Nanobody mutations at the surface of HicA

An asparagine in the acidic C-terminal tail of the target, HicA protein from a Chloroflexota bacterium, marks this site: its backbone pairs with the starting nanobody's CDR3 loop. A second loop and nearby helices complete the surface. All structures and effects described here come from computational prediction, and none from experiment.

Target sequence: MSTLARRQKLYGKISNKRCKNVRFKDICALLEMYDWVLDRIARNSHYIYVHQDYEGIVNIPRPHDSPNVKLPYCRNALRAIQEVINDDE

Starting nanobody: DVQLVESGGGLVQAGGSLGLSCAASGTLKRNPNMGWYRQAPGKQREMVATSRINGKTDYADSAKGRFTISRDNAKNTVYLQMNSLKPEDTAVYYCNYIIYRLDRPTTNYWGQGTQVTVSS

Predicted structure:
């Protein structure tokens, strides 16, 4: 499967409003496939992502007792990914 | 589509200065990521300077302190001011524009290039 095909499949899964469970590795992989870079791992295992054309950061906490990240963090990551997009669509 | 047109290249003596410009024609939707690259004969194309959407700039080590990238968003134009030029700066300089896409690959647009020749 091409990198683009993997990205679009993962984006479709995570952006679906019926998706209630988003794995830590999946949201991190999605960020990286949209050219976000892990800048540092902060206190309490918070992964801090940056993008060269985004003024803020995206924070993804590594869950301790679950493979899943809390949905508000996933929604924030999706919003940040979308904010970088400068295509007509 | 976006078309990029570089200008300002030419022949200059070592120690001199030269200003490059790149005008984007077509529709720019937001503050794009634009940059300058160069390719000398027999070498790979390399980044010289980038101007990010957020206003931050990055420079290759060989350009730091000598080159300045700037932009005029009203004119859809990016500039490269080159000072203290060296024969090693001789290359074709290319303008680059990046479109980030949600459901398609990121697209890089390139101009035709402008020759910069620095004589000793």
């Amino acid at each position: 499967m091409s990198t683009l095909a993997r990205r679009q499949k993962l984006y479709g899964k995570i952006s679906n409003k019926r998706c209630k469970n988003v794995r830590f590795k999946d949201i991190c992989a999605l960020l990286e496939m949209y050219d976000w870079v892990l800048d540092r791992i902060a206190r309490n295992s918070h992964y801090i992502y940056v993008h060269q054309d985004y003024e803020g950061i995206v924070n993804i906490p590594r869950p301790h007792d679950s493979p899943n990240v809390k949905l508000p963090y996933c929604r924030n990551a999706l919003r940040a990914i979308q904010e970088v997009i400068n295509d007509d669509e | 589509d976006v078309q990029l047109v570089e200008s300002g290249g030419g022949l200059v003596q070592a120690g001199g200065s030269l200003g490059l410009s790149c005008a984007a024609s077509g529709t720019l939707k937001r503050n794009p990521n634009m940059g300058w690259y160069r390719q000398a004969p027999g070498k790979q194309r390399e980044m010289v300077a980038t101007s990010r959407i957020n206003g931050k700039t990055d420079y290759a080590d060989s350009a730091k302190g000598r080159f300045t990238i700037s932009r005029d968003n009203a004119k859809n134009t990016v500039y490269l001011q080159m000072n203290s030029l060296k024969p090693e700066d001789t290359a074709v300089y290319y303008c680059n524009y990046i479109i980030y896409r949600l459901d398609r690959p990121t697209t890089n647009y390139w101009g035709q290039g402008t020759q910069v020749t620095v004589s000793s």

Numbering is sequential along each chain and follows no antibody scheme. HicA residues are marked "target", and all others belong to the binder. Each design is built on and compared with the reference, the best design so far.

Design 1. Y100E and L102I alter CDR3. Y100 lies against target H51, D53, V84 and I85, and L102 against target Y11, Y34 and I85. The predicted effect is strongly negative, and no reliable pose emerges. Repulsion between the glutamate and target D53 is plausible, though the mutations are not separated.

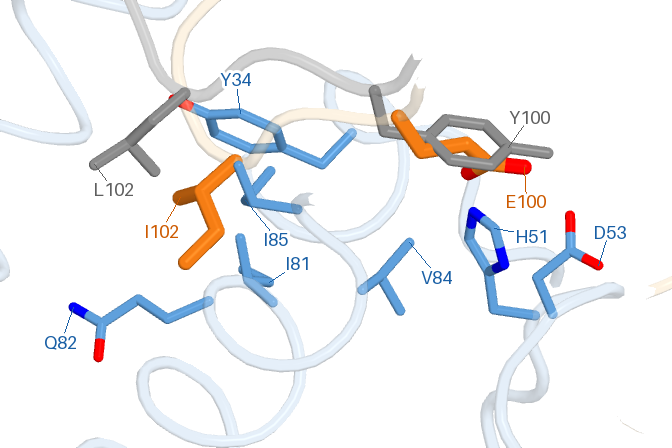
Y100E and L102I overlaid on the earlier pose near target Y34, D53 and I85, with old side chains gray, new ones orange and target residues blue. Dashes in these pictures mark polar contacts in a single prediction; some don't hold up in repeat predictions, and the text doesn't count them.

Design 2. I53S, I99V, D103E and T107E come together. I99 rests on target N86 and D87, I53 and D103 only graze the target, and T107 has no stable contact. The predicted effect is strongly negative. The binder cannot be placed confidently, and the old contacts single out no cause.

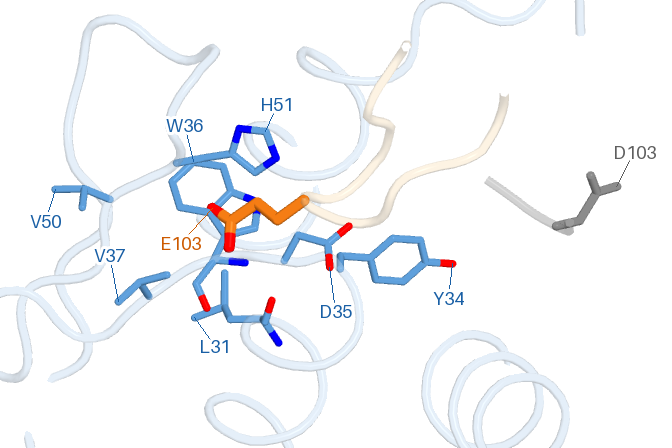
D103E overlaid on the earlier pose, with target Y34, D35 and H51.

Design 3. R101E reverses a CDR3 charge that forms a salt bridge with target D87. The predicted effect is strongly negative, leaving no dependable pose. The glutamate probably turns attraction to the acidic tail into repulsion.

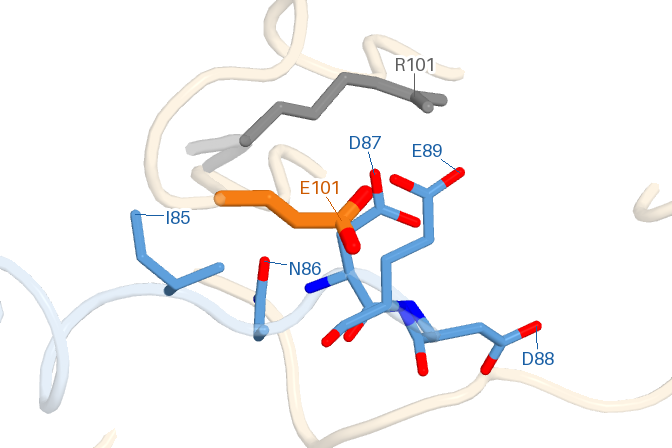
R101E overlaid on the earlier pose, with target D87, D88 and E89.

Design 4. I53S, I98T, Y100R and L102I are combined. I53 brushes the target, the I98 backbone bonds to target N86, Y100 hydrogen-bonds to target Q52 and D53, and L102 meets target Y11, Y34 and I85. The predicted effect is positive, and all four mutations enter the reference. R100 forms salt bridges with target D35 and D53, while T98 and I102 keep their predecessors' contacts. A long cation seems well suited to these aspartates, but this design isolates no mutation.

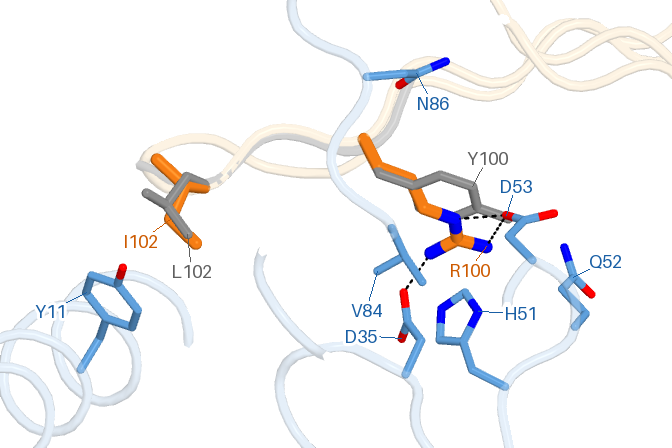
Y100R and L102I with target Y11, D35 and D53.

Design 5. N31G in CDR1 accompanies R100F. The N31 backbone bonds to target N86, and R100 bridges target D35 and D53. The predicted effect is strongly negative, with no credible pose. Phenylalanine cannot form those salt bridges and glycine may loosen CDR1, so either could contribute.

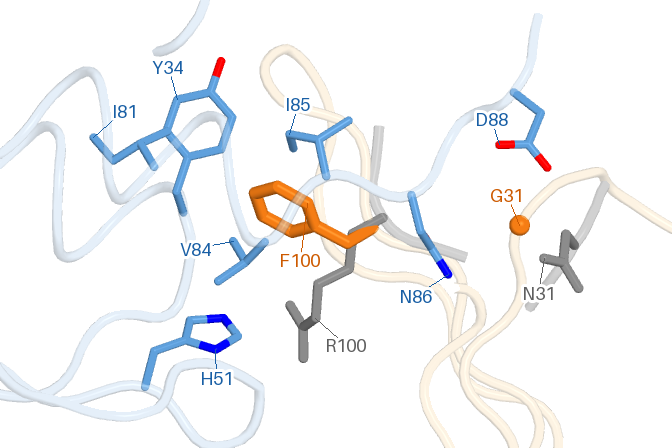
R100F and N31G overlaid on the earlier pose, with target H51, V84 and N86.

Design 6. I99V shortens a CDR3 side chain that now only grazes target N86. The predicted effect is negative. Valine keeps the same faint touch, so the contacts do not explain the loss.

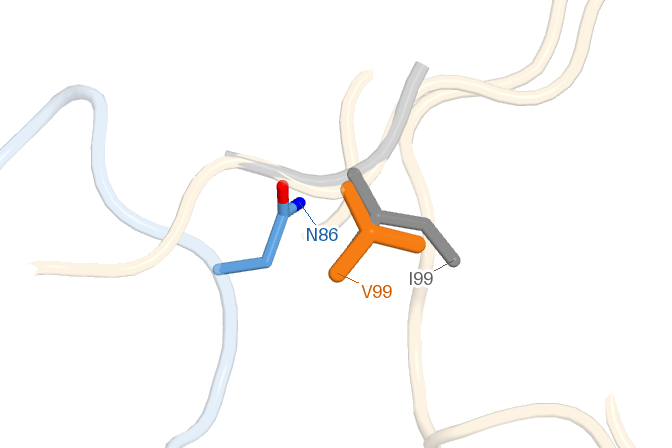
I99V with target N86.

Design 7. D103L replaces a CDR3 aspartate in light contact with target L4, R7 and Q8. The mutation has a negative predicted effect. The L103 backbone gains a hydrogen bond to target Q8 as I102 loses its own. Leucine finds no packing partner, which may leave its hydrophobic surface exposed.

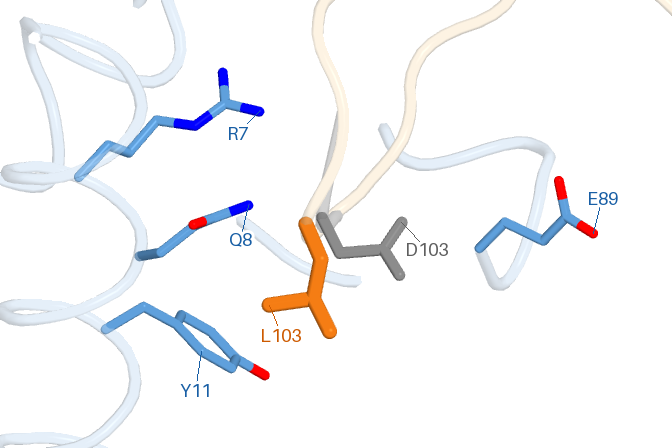
D103L with target R7, Q8 and Y11.

Design 8. R52Y, R100S, D103F and R104N span CDR2 and CDR3. R52 and R100 both engage target D53, D103 is peripheral, and the R104 backbone bonds to target R7. The predicted effect is strongly negative, and the pose is unresolved. Removing three arginines probably weakens attraction to this acidic site.

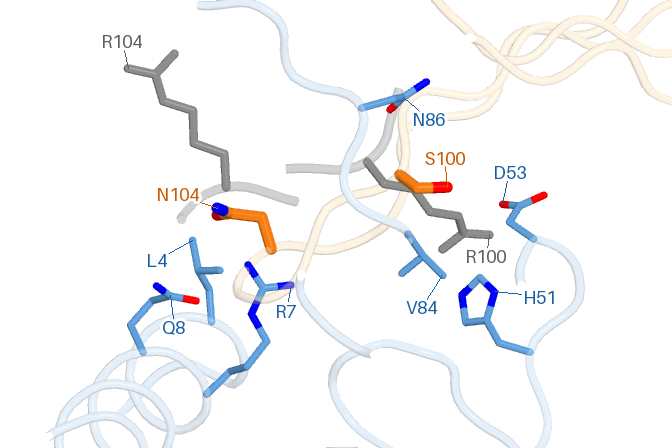
R100S and R104N overlaid on the earlier pose, with target R7, H51 and D53.

Design 9. R104E changes a residue that holds target R7 through its backbone. Here the predicted effect is negative. That bond survives, but salt bridges from R30 to target D87 and from K56 to target E55 disappear. The cost may lie in a poorer overall charge match.

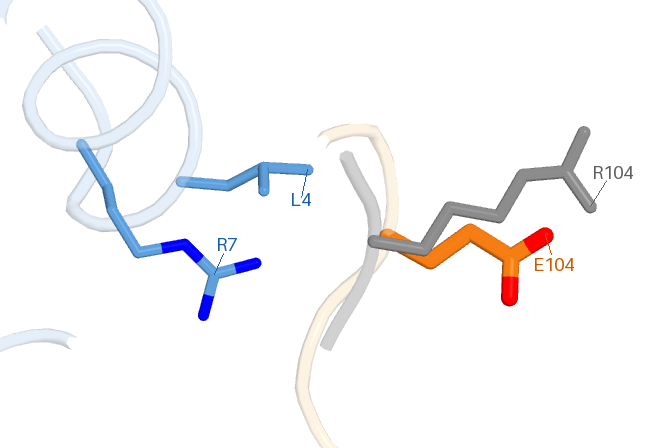
R104E with target L4 and R7.

Design 10. R100W replaces the arginine paired with target D35 and D53. The predicted effect is strongly negative, and no trustworthy pose remains. This single mutation suggests that aromatic bulk cannot stand in for arginine's charge and flexible reach.

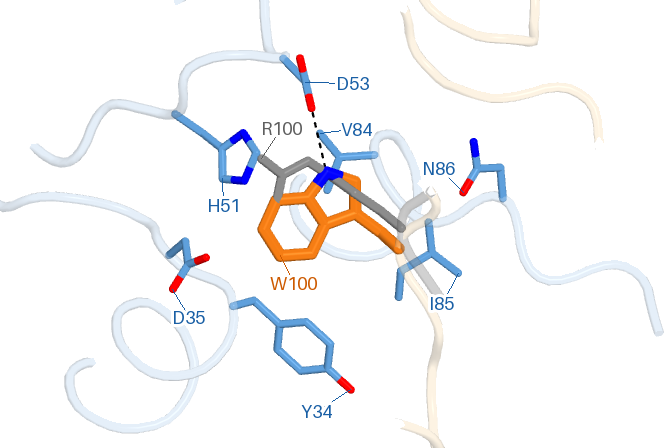
R100W with target D35, H51 and D53.

Design 11. D58N neutralizes a CDR2 residue with no persistent target contact. The predicted effect is strongly positive, making this the reference. N58 hydrogen-bonds to the backbone of target Q52 and Y54 and lies against target Y54 and E55. N33 gains contacts with target D53 and V84, and framework M47 reaches target Q52. The amide probably relieves repulsion from this acidic loop while supplying a hydrogen-bond donor.

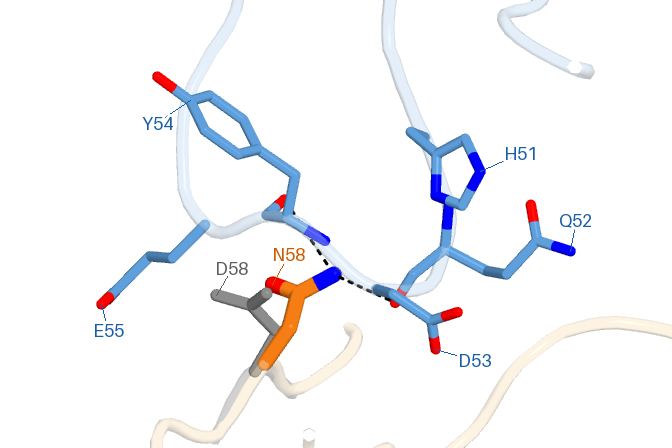
D58N with target Q52, Y54 and E55, the old binder overlaid on the new pose.

Design 12. N33T changes a CDR1 residue that hydrogen-bonds to target D53, N86 and the V84 backbone. The predicted effect is about neutral, and the reference keeps N33. Threonine loses those bonds but still rests on target D53. A new bond from Y37 to target Q52 may compensate.

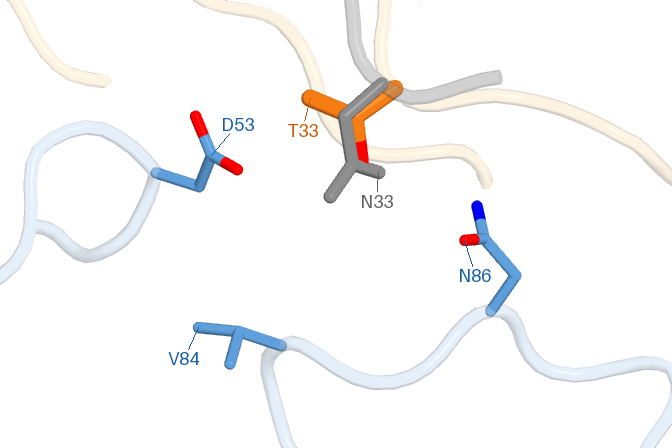
N33T with target D53, V84 and N86.

Design 13. I102L restores leucine where isoleucine sits against target Y11, Y34 and I85. The predicted effect is strongly negative. Leucine keeps the same partners, yet N33 loses contacts with target D53 and V84, and M47 leaves target Q52. Isoleucine's branching close to the backbone may help seat the whole binder.

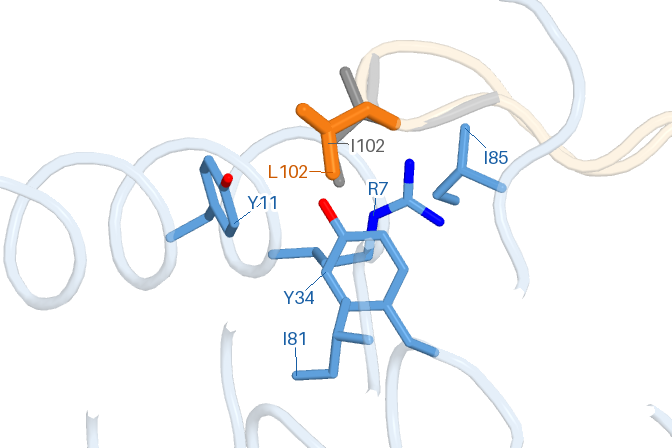
I102L with target Y11, Y34 and I85.

Design 14. I102L is paired with D103F, changing both the residue on that hydrophobic patch and a neighbor that skims target L4, R7 and Q8. The predicted effect is negative. F103 packs against target Y11, and R30 regains its salt bridge with target D87. These gains may explain why the loss is smaller than with I102L alone.

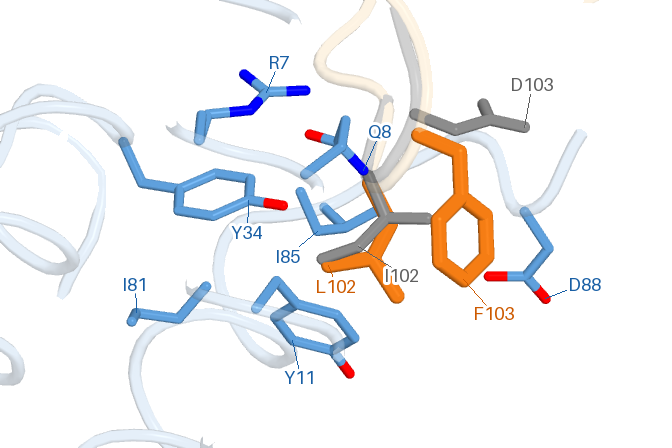
I102L and D103F with target Q8, Y11 and Y34.

Design 15. N33S and R100I change two partners of target D53, one hydrogen-bonded and one salt-bridged. Their predicted effect is strongly negative, with no reliable placement. Since position 33 tolerates threonine, loss of the arginine is the likelier cause, although neither mutation is tested alone.

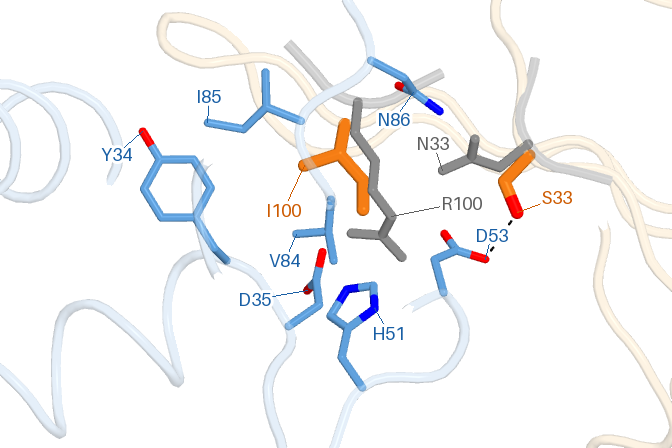
R100I and N33S with target D35, D53 and N86.

Design 16. P32S in CDR1 joins T50I in CDR2. P32 grazes target N86, while T50 touches target Q52 and bonds to its backbone. The pair has a strongly negative predicted effect. I50 meets target D53 instead, and N33 and M47 lose contacts. The missing hydroxyl may be responsible, as may a more flexible loop without proline.

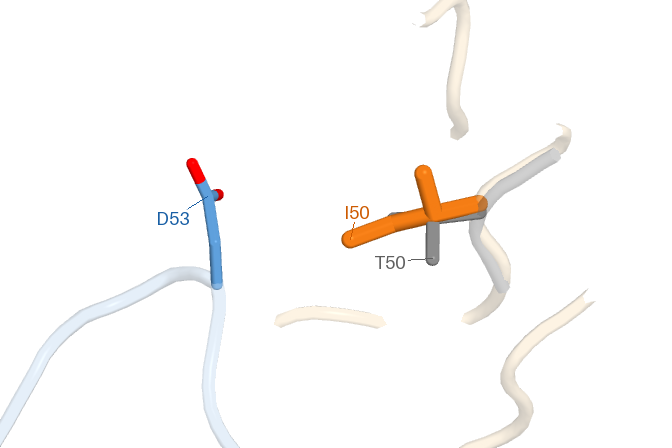
T50I with target D53, the old binder overlaid on the new pose.

Design 17. N33I, R101S, I102Y and T106S are introduced together. N33 bonds to target D53 and N86, and the R101 backbone to target R7; I102 occupies the hydrophobic patch, and T106 brushes target D35. The predicted effect is strongly negative, and the pose is uncertain. Tyrosine may crowd the patch, and losing the charge at 101 may add to the cost.

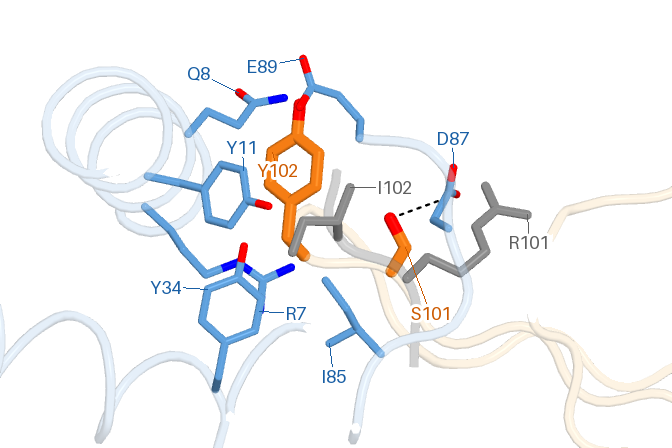
I102Y and R101S with target R7, Y11, Y34 and D87.

Design 18. N31D and T107E add acids to CDR1 and CDR3. N31 bonds to target N86 through its backbone, and T107 makes no lasting contact. The predicted effect is positive, and both are carried forward. Neither position gains a contact, but T106 now bonds to target R7, and R100 trades packing on target I85 for target Y34. The benefit appears indirect and cannot be assigned to either mutation.

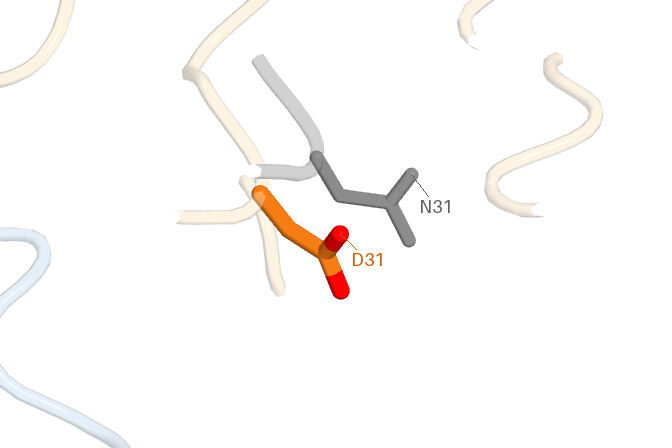
N31D, with no target residue close enough to draw.

Design 19. P32I and N33R alter adjacent CDR1 residues. P32 lightly touches target N86, and N33 engages target D53, V84 and N86. The predicted effect is strongly negative. R33 gains a salt bridge with target D53 but loses the bonds to target V84 and N86, and both M47 and T50 lose packing on target Q52. The larger side chains may displace the neighboring binder surface.

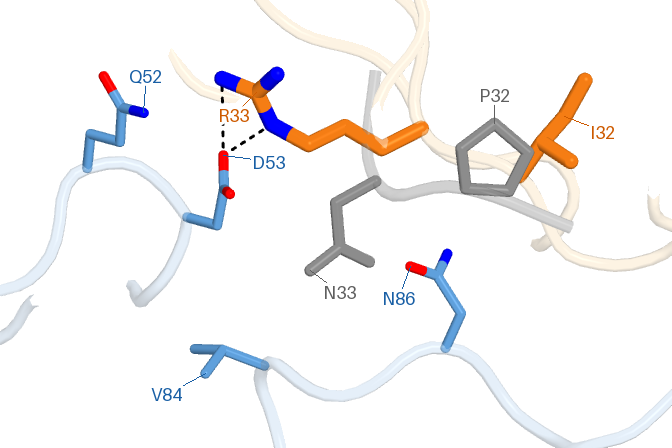
N33R and P32I with target Q52, D53, V84 and N86.

Design 18 is the best overall, carrying N31D, I53S, D58N, I98T, Y100R, L102I and T107E. Their combined predicted effect relative to the start is strongly positive, and the interface is modelled with confidence.

Final nanobody: DVQLVESGGGLVQAGGSLGLSCAASGTLKRDPNMGWYRQAPGKQREMVATSRSNGKTNYADSAKGRFTISRDNAKNTVYLQMNSLKPEDTAVYYCNYTIRRIDRPTENYWGQGTQVTVSS

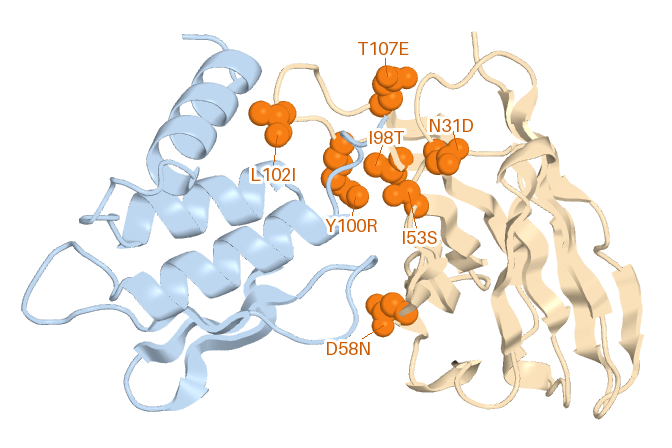
The final complex, with the target pale blue, the binder pale orange and side chains that differ from the start as orange spheres.

The predictions favor a CDR3 that pairs its backbone with target N86 and presents two arginines followed by a hydrophobic residue. R100 bridges target D35 and D53, R101 faces target D87, and position 102 covers target Y11 and I85, with isoleucine preferred over leucine. Along the target loop from Q52 to E55, they favor neutral hydrogen-bonding side chains: asparagine at 58 and, less certainly, threonine at 50. Position 33 accepts asparagine or threonine, and R52 adds a salt bridge to target E83 in the final model.

The predictions argue against acids at 58, 101 and 104, although the acidic pair at 31 and 107 is favorable, so charge is best judged position by position. They also disfavor valine at 99, leucine at 103, and every tested design that replaces R100 or P32, though the proline is never changed alone.